# Mutations in a nanobody designed against a phage tail assembly protein

Target, phage tail assembly protein: MSQTQSDTFKLSYPFTTAAGTRVEQVELKRLTVKDLKQVRKISKDPADWDEPLIARSTGILPEDLDNMDLTDYMELQKRFQQVTGLGKSDENADAGAGAAGEVV

Starting nanobody binder, numbered sequentially along the chain: QVQLQESGGGLVQAGGSLRLSCAASGNLSRILFEGWYRQAPGKERELVAGIVLGVLTLYADSVKGRFTISRDNAKNTVYLQMNSLKPEDTAVYYCAVLRFSSSSGRLFKAYWGQGTQVTVSS

This is the structural model for those sequences.
């Protein structure tokens, strides 16, 4: 049994890949610099890297990700940020409220 | 929110040089990419150069060896040194930052400067 730094996410709406594999849950893995270099080979424009990055973390082909329920895909994006540390949420950064001095 | 202020554009003879600057302010956490895109009349906007996660540089093939991207961390400013300029480099150059977003349907949110014109005459 291999050990990984990963997270497992059960889909609300399981689906079947083009190869015929049933996907009922998704395991997300942390990414390495090698993964970023592979994504760069797919597209040289970082604005288009969101799906390729998700594909590298999940092992699910981009065309199969296109068949995922949108609600599940949005949850997958949130979990991707948590697992990889890329874009970890800072809920306080956008709220305009600080830990000190809210009375102002 | 990210605010971007470009400077350094202008008119230059072919073979000349320009340095573009992009000063960033606001919420600068969780940045995937910071750099430059350009758009010539009648063409789609294209990547020119940038820095991913502070560690990986990107260059369009057409500018490799002529343009150099760099960053001053203390000033939160990205520079594009453009040497050996060609008429084909004529475009509006846009500073761009891609920031991870937790509140949208997209993994990233893009922030753009107003653009600065670079014109290379023959």
């Amino acid at each position: 049994m291999s050990q990984t730094q990963s997270d497992t996410f059960k889909l609300s709406y399981p689906f079947t890949t083009a190869a015929g594999t049933r996907v009922e849950q998704v395991e997300l893995k942390r990414l390495t610099v090698k993964d970023l270099k592979q994504v760069r080979k797919i597209s040289k424009d970082p604005a288009d890297w969101d799906e390729p990055l998700i594909a590298r973390s999940t092992g699910i082909l981009p065309e199969d990700l296109d068949n995922m329920d949108l609600t599940d895909y949005m949850e997958l994006q949130k979990r991707f940020q948590q697992v990889t540390g890329l874009g970890k949420s800072d809920e306080n950064a956008d709220a305009g409220a600080g830990a000190a001095g809210e009375v102002v | 929110q990210v605010q971007l202020q470009e400077s350094g554009g202008g008119l230059v003879q072919a073979g000349g040089s320009l340095r573009l600057s992009c000063a960033a302010s606001g919420n600068l956490s969780r940045i995937l990419f910071e750099g430059w895109y350009r758009q010539a009349p009648g063409k789609e906007r294209e990547l020119v150069a940038g820095i991913v996660l502070g560690v990986l540089t990107l260059y369009a093939d057409s500018v490799k060896g002529r343009f150099t991207i760099s960053r001053d961390n203390a000033k939160n400013t990205v520079y594009l040194q453009m040497n050996s300029l060609k008429p084909e480099d004529t475009a509006v150059y846009y500073c761009a930052v891609l920031r991870f977003s937790s509140s949208s349907g997209r993994l990233f949110k893009a922030y753009w400067g107003q653009g600065t014109q670079v014109t290379v005459s023959s």

All structures and effects on binding described here come from computation, not experiment.

## p.Phe100Lys

Binder Phe100, in CDR3, rests against target Leu86 and Gly87. The p.Phe100Lys mutation is predicted to render the binder far less potent at binding. The mutant cannot be placed reliably on the target, perhaps because a charged side chain suits this nonpolar contact poorly. The starting design remains the parent sequence.

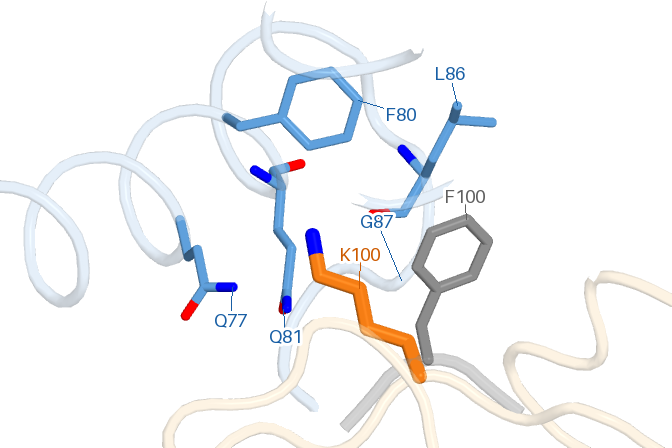
The p.Phe100Lys mutant overlaid on the parent pose, with the old side chain gray, the new one orange, and target residues including Leu86 and Gly87 blue. Only one of the repeated predictions is pictured each time, with dashes for its possible hydrogen bonds; the text follows the consensus of the predictions, so the two can differ.

## p.Phe100Val

The same ring beside target Leu86 and Gly87 is replaced by valine. With p.Phe100Val, the modelled binder appears to bind less tightly. Its placement is uncertain, but the result suggests that nonpolar character alone cannot replace the ring's bulk. Phe100 stays.

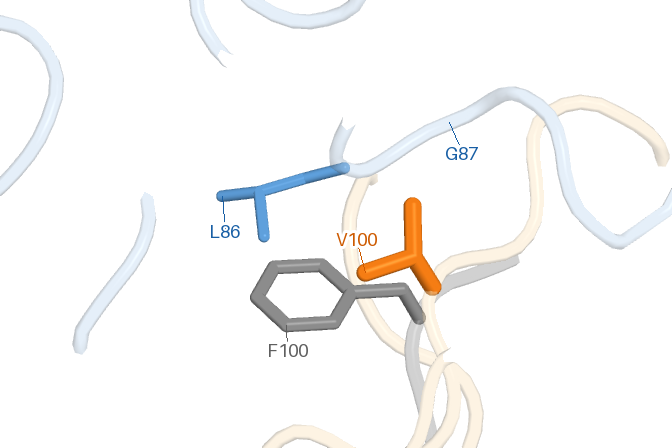
The p.Phe100Val site with target Leu86 and Gly87.

## p.Leu107Asp

Binder Leu107, in CDR3, lies against target Asp50, Phe80 and Gln81. The p.Leu107Asp mutant is predicted to perform worse than the parent sequence and is dropped. No dependable binding mode emerges; aspartate probably sacrifices hydrophobic packing and repels target Asp50.

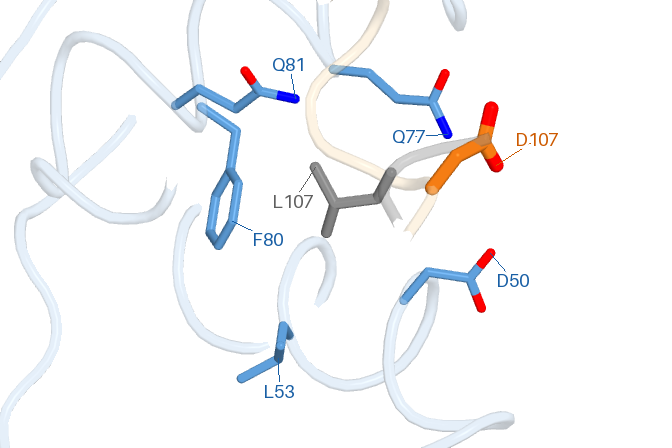
The p.Leu107Asp mutant overlaid on the parent pose, with target Asp50, Phe80 and Gln81.

## p.Gly105Val

Binder Gly105, in CDR3, only grazes target Gln77. When binding is computed for p.Gly105Val, the mutation helps, and it enters the parent sequence. In a shifted pose, Val105 meets target Leu70 and forms a backbone hydrogen bond to Gln77, which binder Leu107 now also contacts. The added side chain likely covers hydrophobic surface that glycine cannot reach.

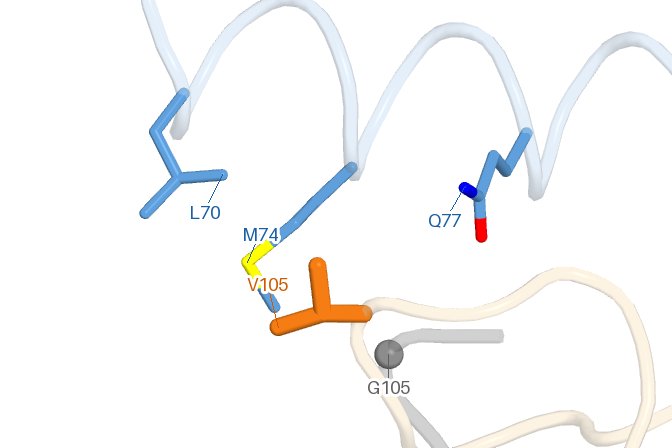
The p.Gly105Val site with target Leu70, Met74 and Gln77.

## p.Ser103Ile and p.Leu107Trp

In CDR3, Ser103 has no stable target contact, whereas Leu107 touches target Asp50, Gln77, Phe80 and Gln81. Swapped into the parent sequence, p.Ser103Ile and p.Leu107Trp severely impair predicted binding and are discarded. The complex is poorly defined. Tryptophan may be too large for the site, although either mutation could be responsible.

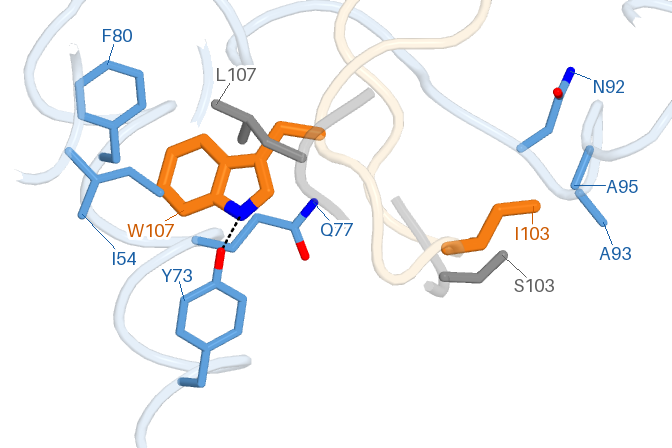
The p.Ser103Ile and p.Leu107Trp sites with target residues including Tyr73, Gln77 and Phe80.

## p.Ser101Thr

Binder Ser101, in CDR3, makes a backbone hydrogen bond to target Gln81. Judged against the parent sequence, p.Ser101Thr confers essentially no change in predicted binding and is not retained. The bond persists, plausibly because it depends little on the side chain. Binder Asp61 gains a salt bridge to target Lys44, and binder Leu107 a backbone hydrogen bond to target Asp50, without evident benefit.

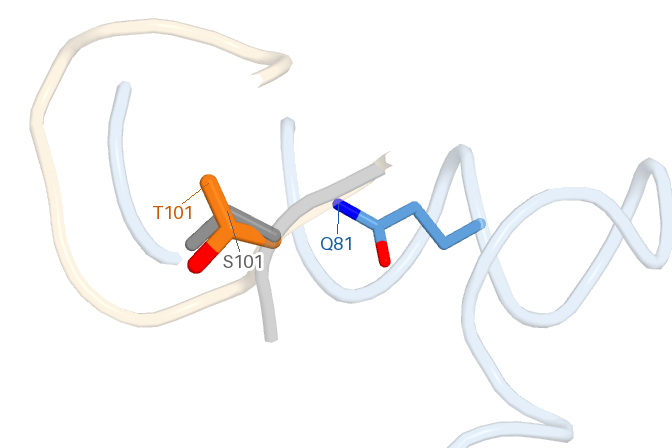
The p.Ser101Thr site with target Gln81.

## p.Leu107Pro

Proline replaces the CDR3 leucine that sits among target Asp50, Gln77, Phe80 and Gln81. The mutation is expected to render the binder far less potent at binding, so Leu107 stays. Modelling finds no convincing arrangement. Proline probably distorts the loop while losing leucine's reach.

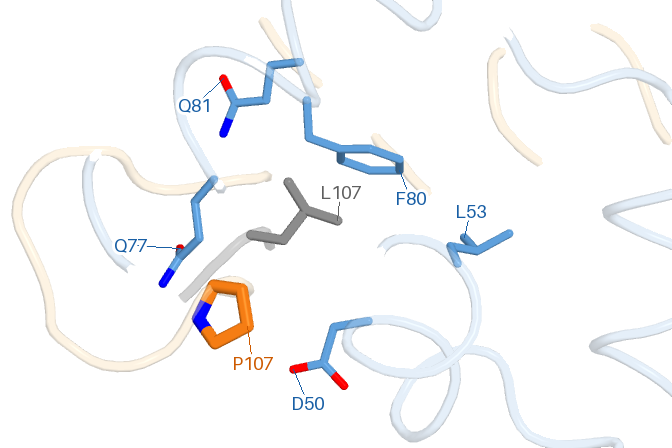
The p.Leu107Pro site with target Asp50, Gln77, Phe80 and Gln81.

## p.Leu107Gln and p.Phe108His

Next to binder Leu107 and its site around target Phe80, CDR3 Phe108 contacts target Trp49, Asp50 and Leu53. With p.Leu107Gln and p.Phe108His, the modelled binder appears to bind much less tightly, and neither is kept. Its position is unresolved. Making both residues more polar likely weakens a shared hydrophobic contact, though their effects cannot be separated.

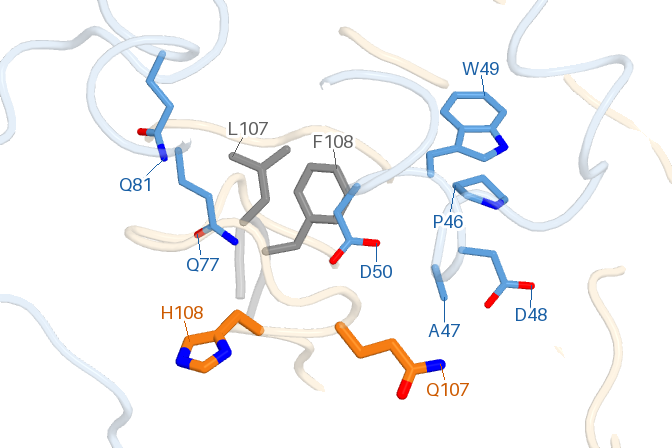
The p.Leu107Gln and p.Phe108His mutant overlaid on the parent pose, with target Trp49, Asp50, Gln77 and Gln81.

## p.Asn27Ala and p.Ser29Ala

In CDR1, Asn27 hydrogen-bonds to target Asp94, and Ser29 brushes target Ser89. The double alanine mutant is predicted to perform on par with the parent sequence, which stands. The pose moves, Ala27 has no lasting contact, and Ala29 skims target Asp90. These polar contacts therefore seem dispensable.

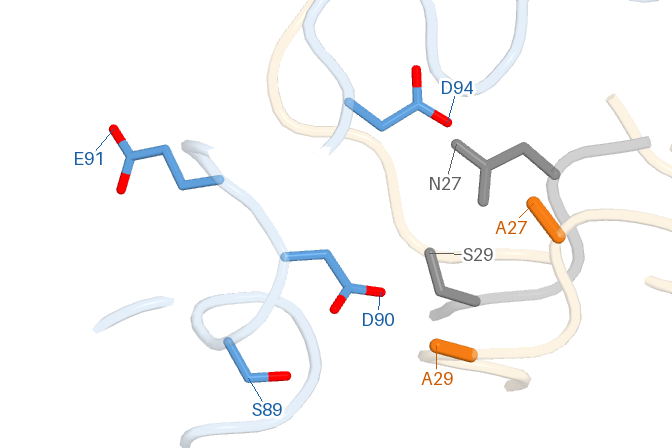
The p.Asn27Ala and p.Ser29Ala sites with target Ser89, Asp90 and Asp94.

## p.Leu58Tyr

Binder Leu58, in CDR2, nestles against target Arg40, Pro46 and Trp49. When binding is computed for p.Leu58Tyr, the mutation hurts, and it is dropped. Tyrosine keeps only the Arg40 contact. As the pose shifts, binder Arg30 reaches target Leu86 and binder Leu107 reaches target Ile54, but binder Phe100 leaves target Gly87. The larger ring probably fits leucine's niche poorly.

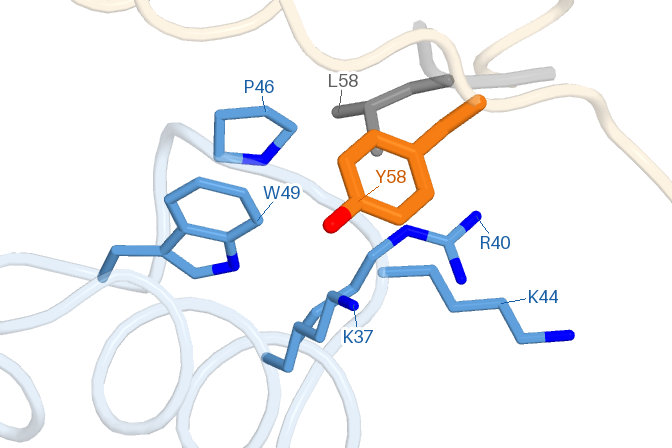
The p.Leu58Tyr site with target Arg40, Pro46 and Trp49.

## p.Leu56Phe

Binder Leu56, in CDR2, touches target Leu36 in the current pose. Swapped into the parent sequence, p.Leu56Phe boosts predicted binding and is carried forward. Phenylalanine touches the same residue, so the contacts alone do not explain the gain; an accompanying shift in pose may contribute.

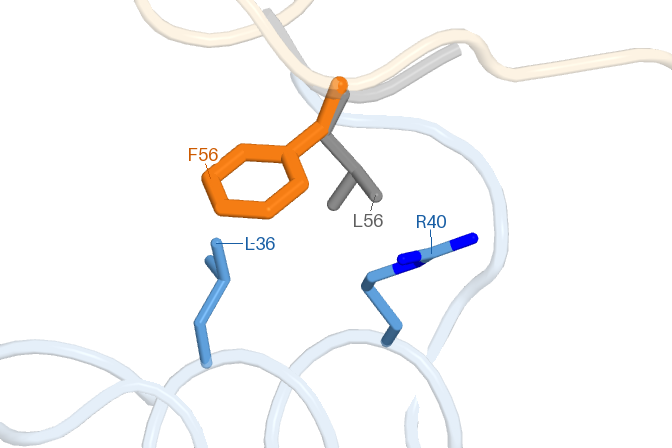
The p.Leu56Phe site with target Leu36 and Arg40.

## p.Leu53Phe and p.Val105Asn

Binder Leu53, in CDR2, contacts target Leu86, while binder Val105 rests on target Leu70 and Met74 and makes a backbone hydrogen bond to Gln77. Judged against the parent sequence, p.Leu53Phe with p.Val105Asn confers diminished predicted binding and is discarded. Phe53 adds a contact with target Leu36, but Asn105 only grazes Met74 and Gln77. Lost valine packing is a plausible cause, though neither mutation is tested alone.

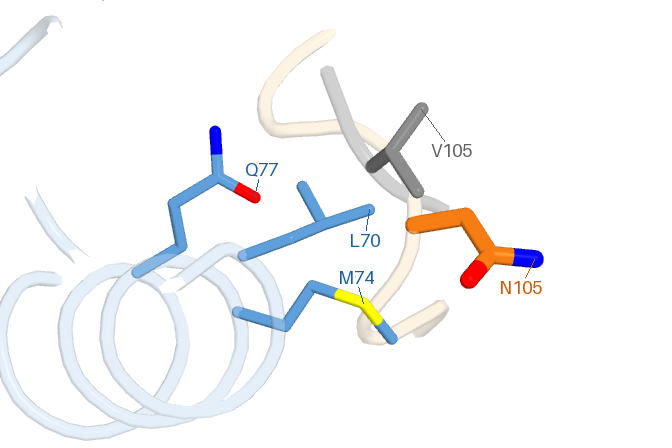
The p.Val105Asn site with target Leu70, Met74 and Gln77.

## p.Phe100Thr

Binder Phe100 now lies across target Gln81, Leu86 and Gly87. The p.Phe100Thr mutation is predicted to render the binder far less potent at binding, leaving the parent sequence unchanged. Threonine retains only Gln81. In the altered pose, binder Leu32 loses target Trp49, although binder Phe56 and Phe108 gain target Val33 and Leu53, respectively. Removing the ring likely leaves the surface around target Leu86 underfilled.

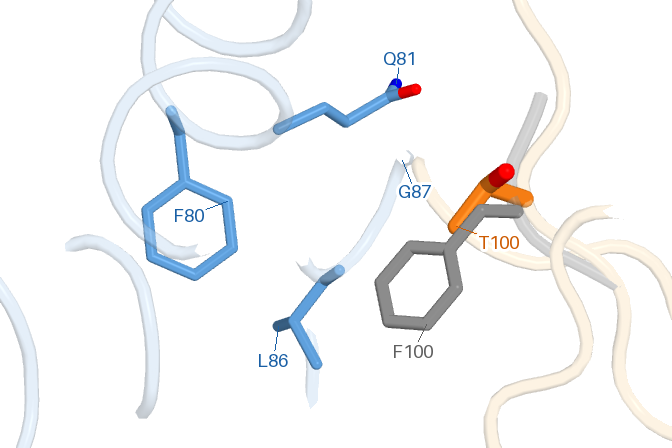
The p.Phe100Thr site with target Phe80, Gln81, Leu86 and Gly87.

## p.Leu107Val and p.Phe108Ser

Binder Leu107 contacts target Asp50, Gln77, Phe80 and Gln81, and binder Phe108 contacts target Trp49 and Asp50. With p.Leu107Val and p.Phe108Ser, the modelled binder appears to bind far less tightly, and both are dropped. No reliable complex results. Shrinking both side chains probably removes too much packing surface.

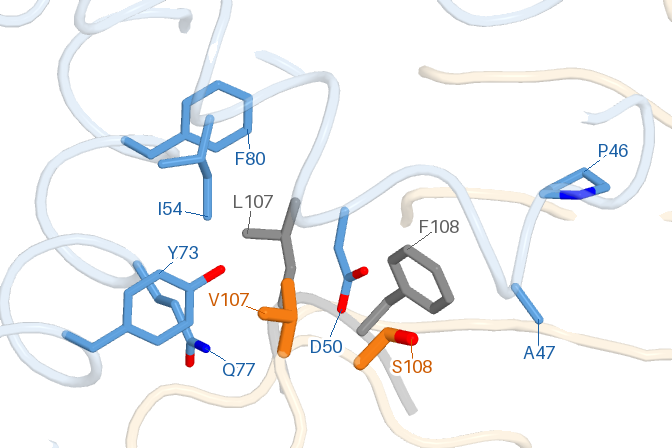
The p.Leu107Val and p.Phe108Ser sites with target residues including Asp50, Gln77 and Phe80.

## p.Leu32Phe and p.Phe100Thr

Binder Leu32, in CDR1, touches target Trp49, and binder Phe100 covers target Gln81, Leu86 and Gly87. The mutant combining p.Leu32Phe and p.Phe100Thr is predicted to perform better than the parent sequence and replaces it.

The pose shifts, with Phe32 spanning target Trp49, Leu53 and Leu86, while Thr100 touches Leu86 and hydrogen-bonds to its backbone. Binder Phe56 and Val105 gain target Val33 and Tyr73, respectively. Because p.Phe100Thr alone fares far worse in the same parent, the rescue traces to p.Leu32Phe. Its ring probably supplies the missing bulk from another loop, letting threonine serve as a polar partner.

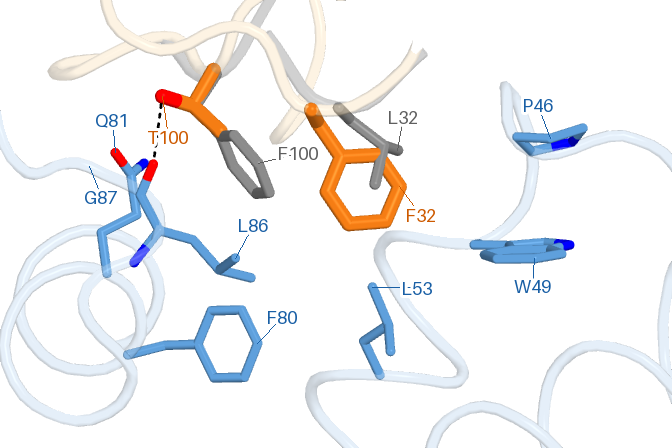
The p.Leu32Phe and p.Phe100Thr sites with target Trp49, Leu53 and Leu86.

## p.Phe56Leu and p.Ala110Pro

Binder Phe56 contacts target Val33 and Leu36, whereas Ala110, in CDR3, has no persistent target contact. Swapped into the parent sequence, p.Phe56Leu and p.Ala110Pro boost predicted binding, and both are kept.

The restored leucine meets target Leu36, Lys37, Arg40 and Trp49, while Pro110 makes no steady contact. Elsewhere, binder Ser29 reaches target Ser89, binder Thr57 forms a backbone hydrogen bond to target Arg40, and binder Arg106 forms a salt bridge with target Asp48. Leucine may suit the current pose better than the earlier one, or proline may stiffen CDR3; their contributions are not separated.

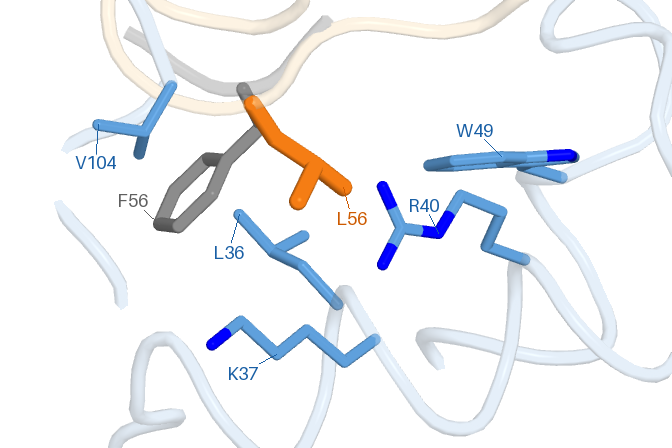
The p.Phe56Leu site, with the previous binder overlaid on the new pose, beside target Leu36, Lys37, Arg40 and Trp49.

## p.Ser104Tyr

Binder Ser104, in CDR3, makes a backbone hydrogen bond to target Gln77. Introduced into the parent sequence, p.Ser104Tyr leaves predicted binding about the same and is not retained. Tyrosine only skims target Met74 and Gln77. Binder Phe32 gains target Leu36 and binder Thr100 gains target Gln81, perhaps offsetting the loss of the Val105 contact with target Leu70 and of backbone hydrogen bonds to target Gln77 and Asp50.

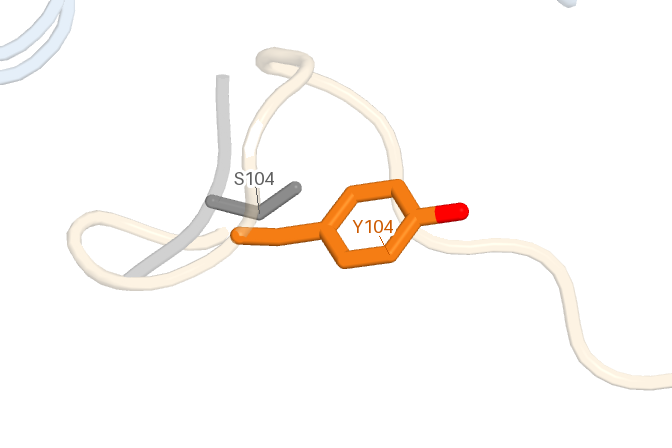
The p.Ser104Tyr site, with no target residue near enough to be drawn.

## Overall best design and the target's preferences

The best design carries p.Leu32Phe, p.Phe100Thr, p.Gly105Val and p.Ala110Pro. It is predicted to bind far better than the starting nanobody, with a confidently modelled interface.

Its sequence is: QVQLQESGGGLVQAGGSLRLSCAASGNLSRIFFEGWYRQAPGKERELVAGIVLGVLTLYADSVKGRFTISRDNAKNTVYLQMNSLKPEDTAVYYCAVLRTSSSSVRLFKPYWGQGTQVTVSS

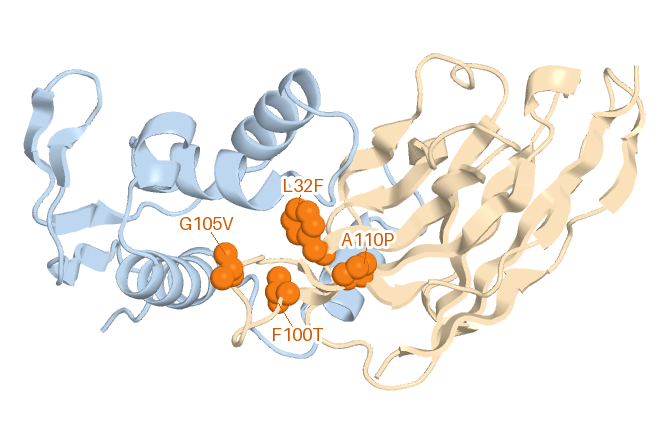
The final complex, with the target pale blue, the binder pale orange, and side chains that differ from the start as orange spheres.

The predictions favor hydrophobic coverage of target Pro46, Trp49, Phe80 and Leu86. Binder Leu56, Leu58, Phe32 and Phe108 gather around Trp49, while Leu107 lies against Phe80. An aromatic ring near target Leu86 seems important, supplied by binder Phe100 or, better, by Phe32 paired with Thr100. Valine at binder position 105 extends coverage to target Leu70 and Tyr73. Polar contacts accompany this packing, including backbone hydrogen bonds to target Gln77 and Gln81 and salt bridges from binder Arg106, itself never mutated, to target Asp48 and Asp50.

The predictions disfavor removing the ring at binder position 100 without compensation, tyrosine at 58, and aspartate or proline at 107. Every paired change involving Leu107 also fares poorly, so the Leu107 and Phe108 pair is best preserved. The substitutions tried at binder positions 27, 29, 101 and 104 are tolerated but offer no predicted gain.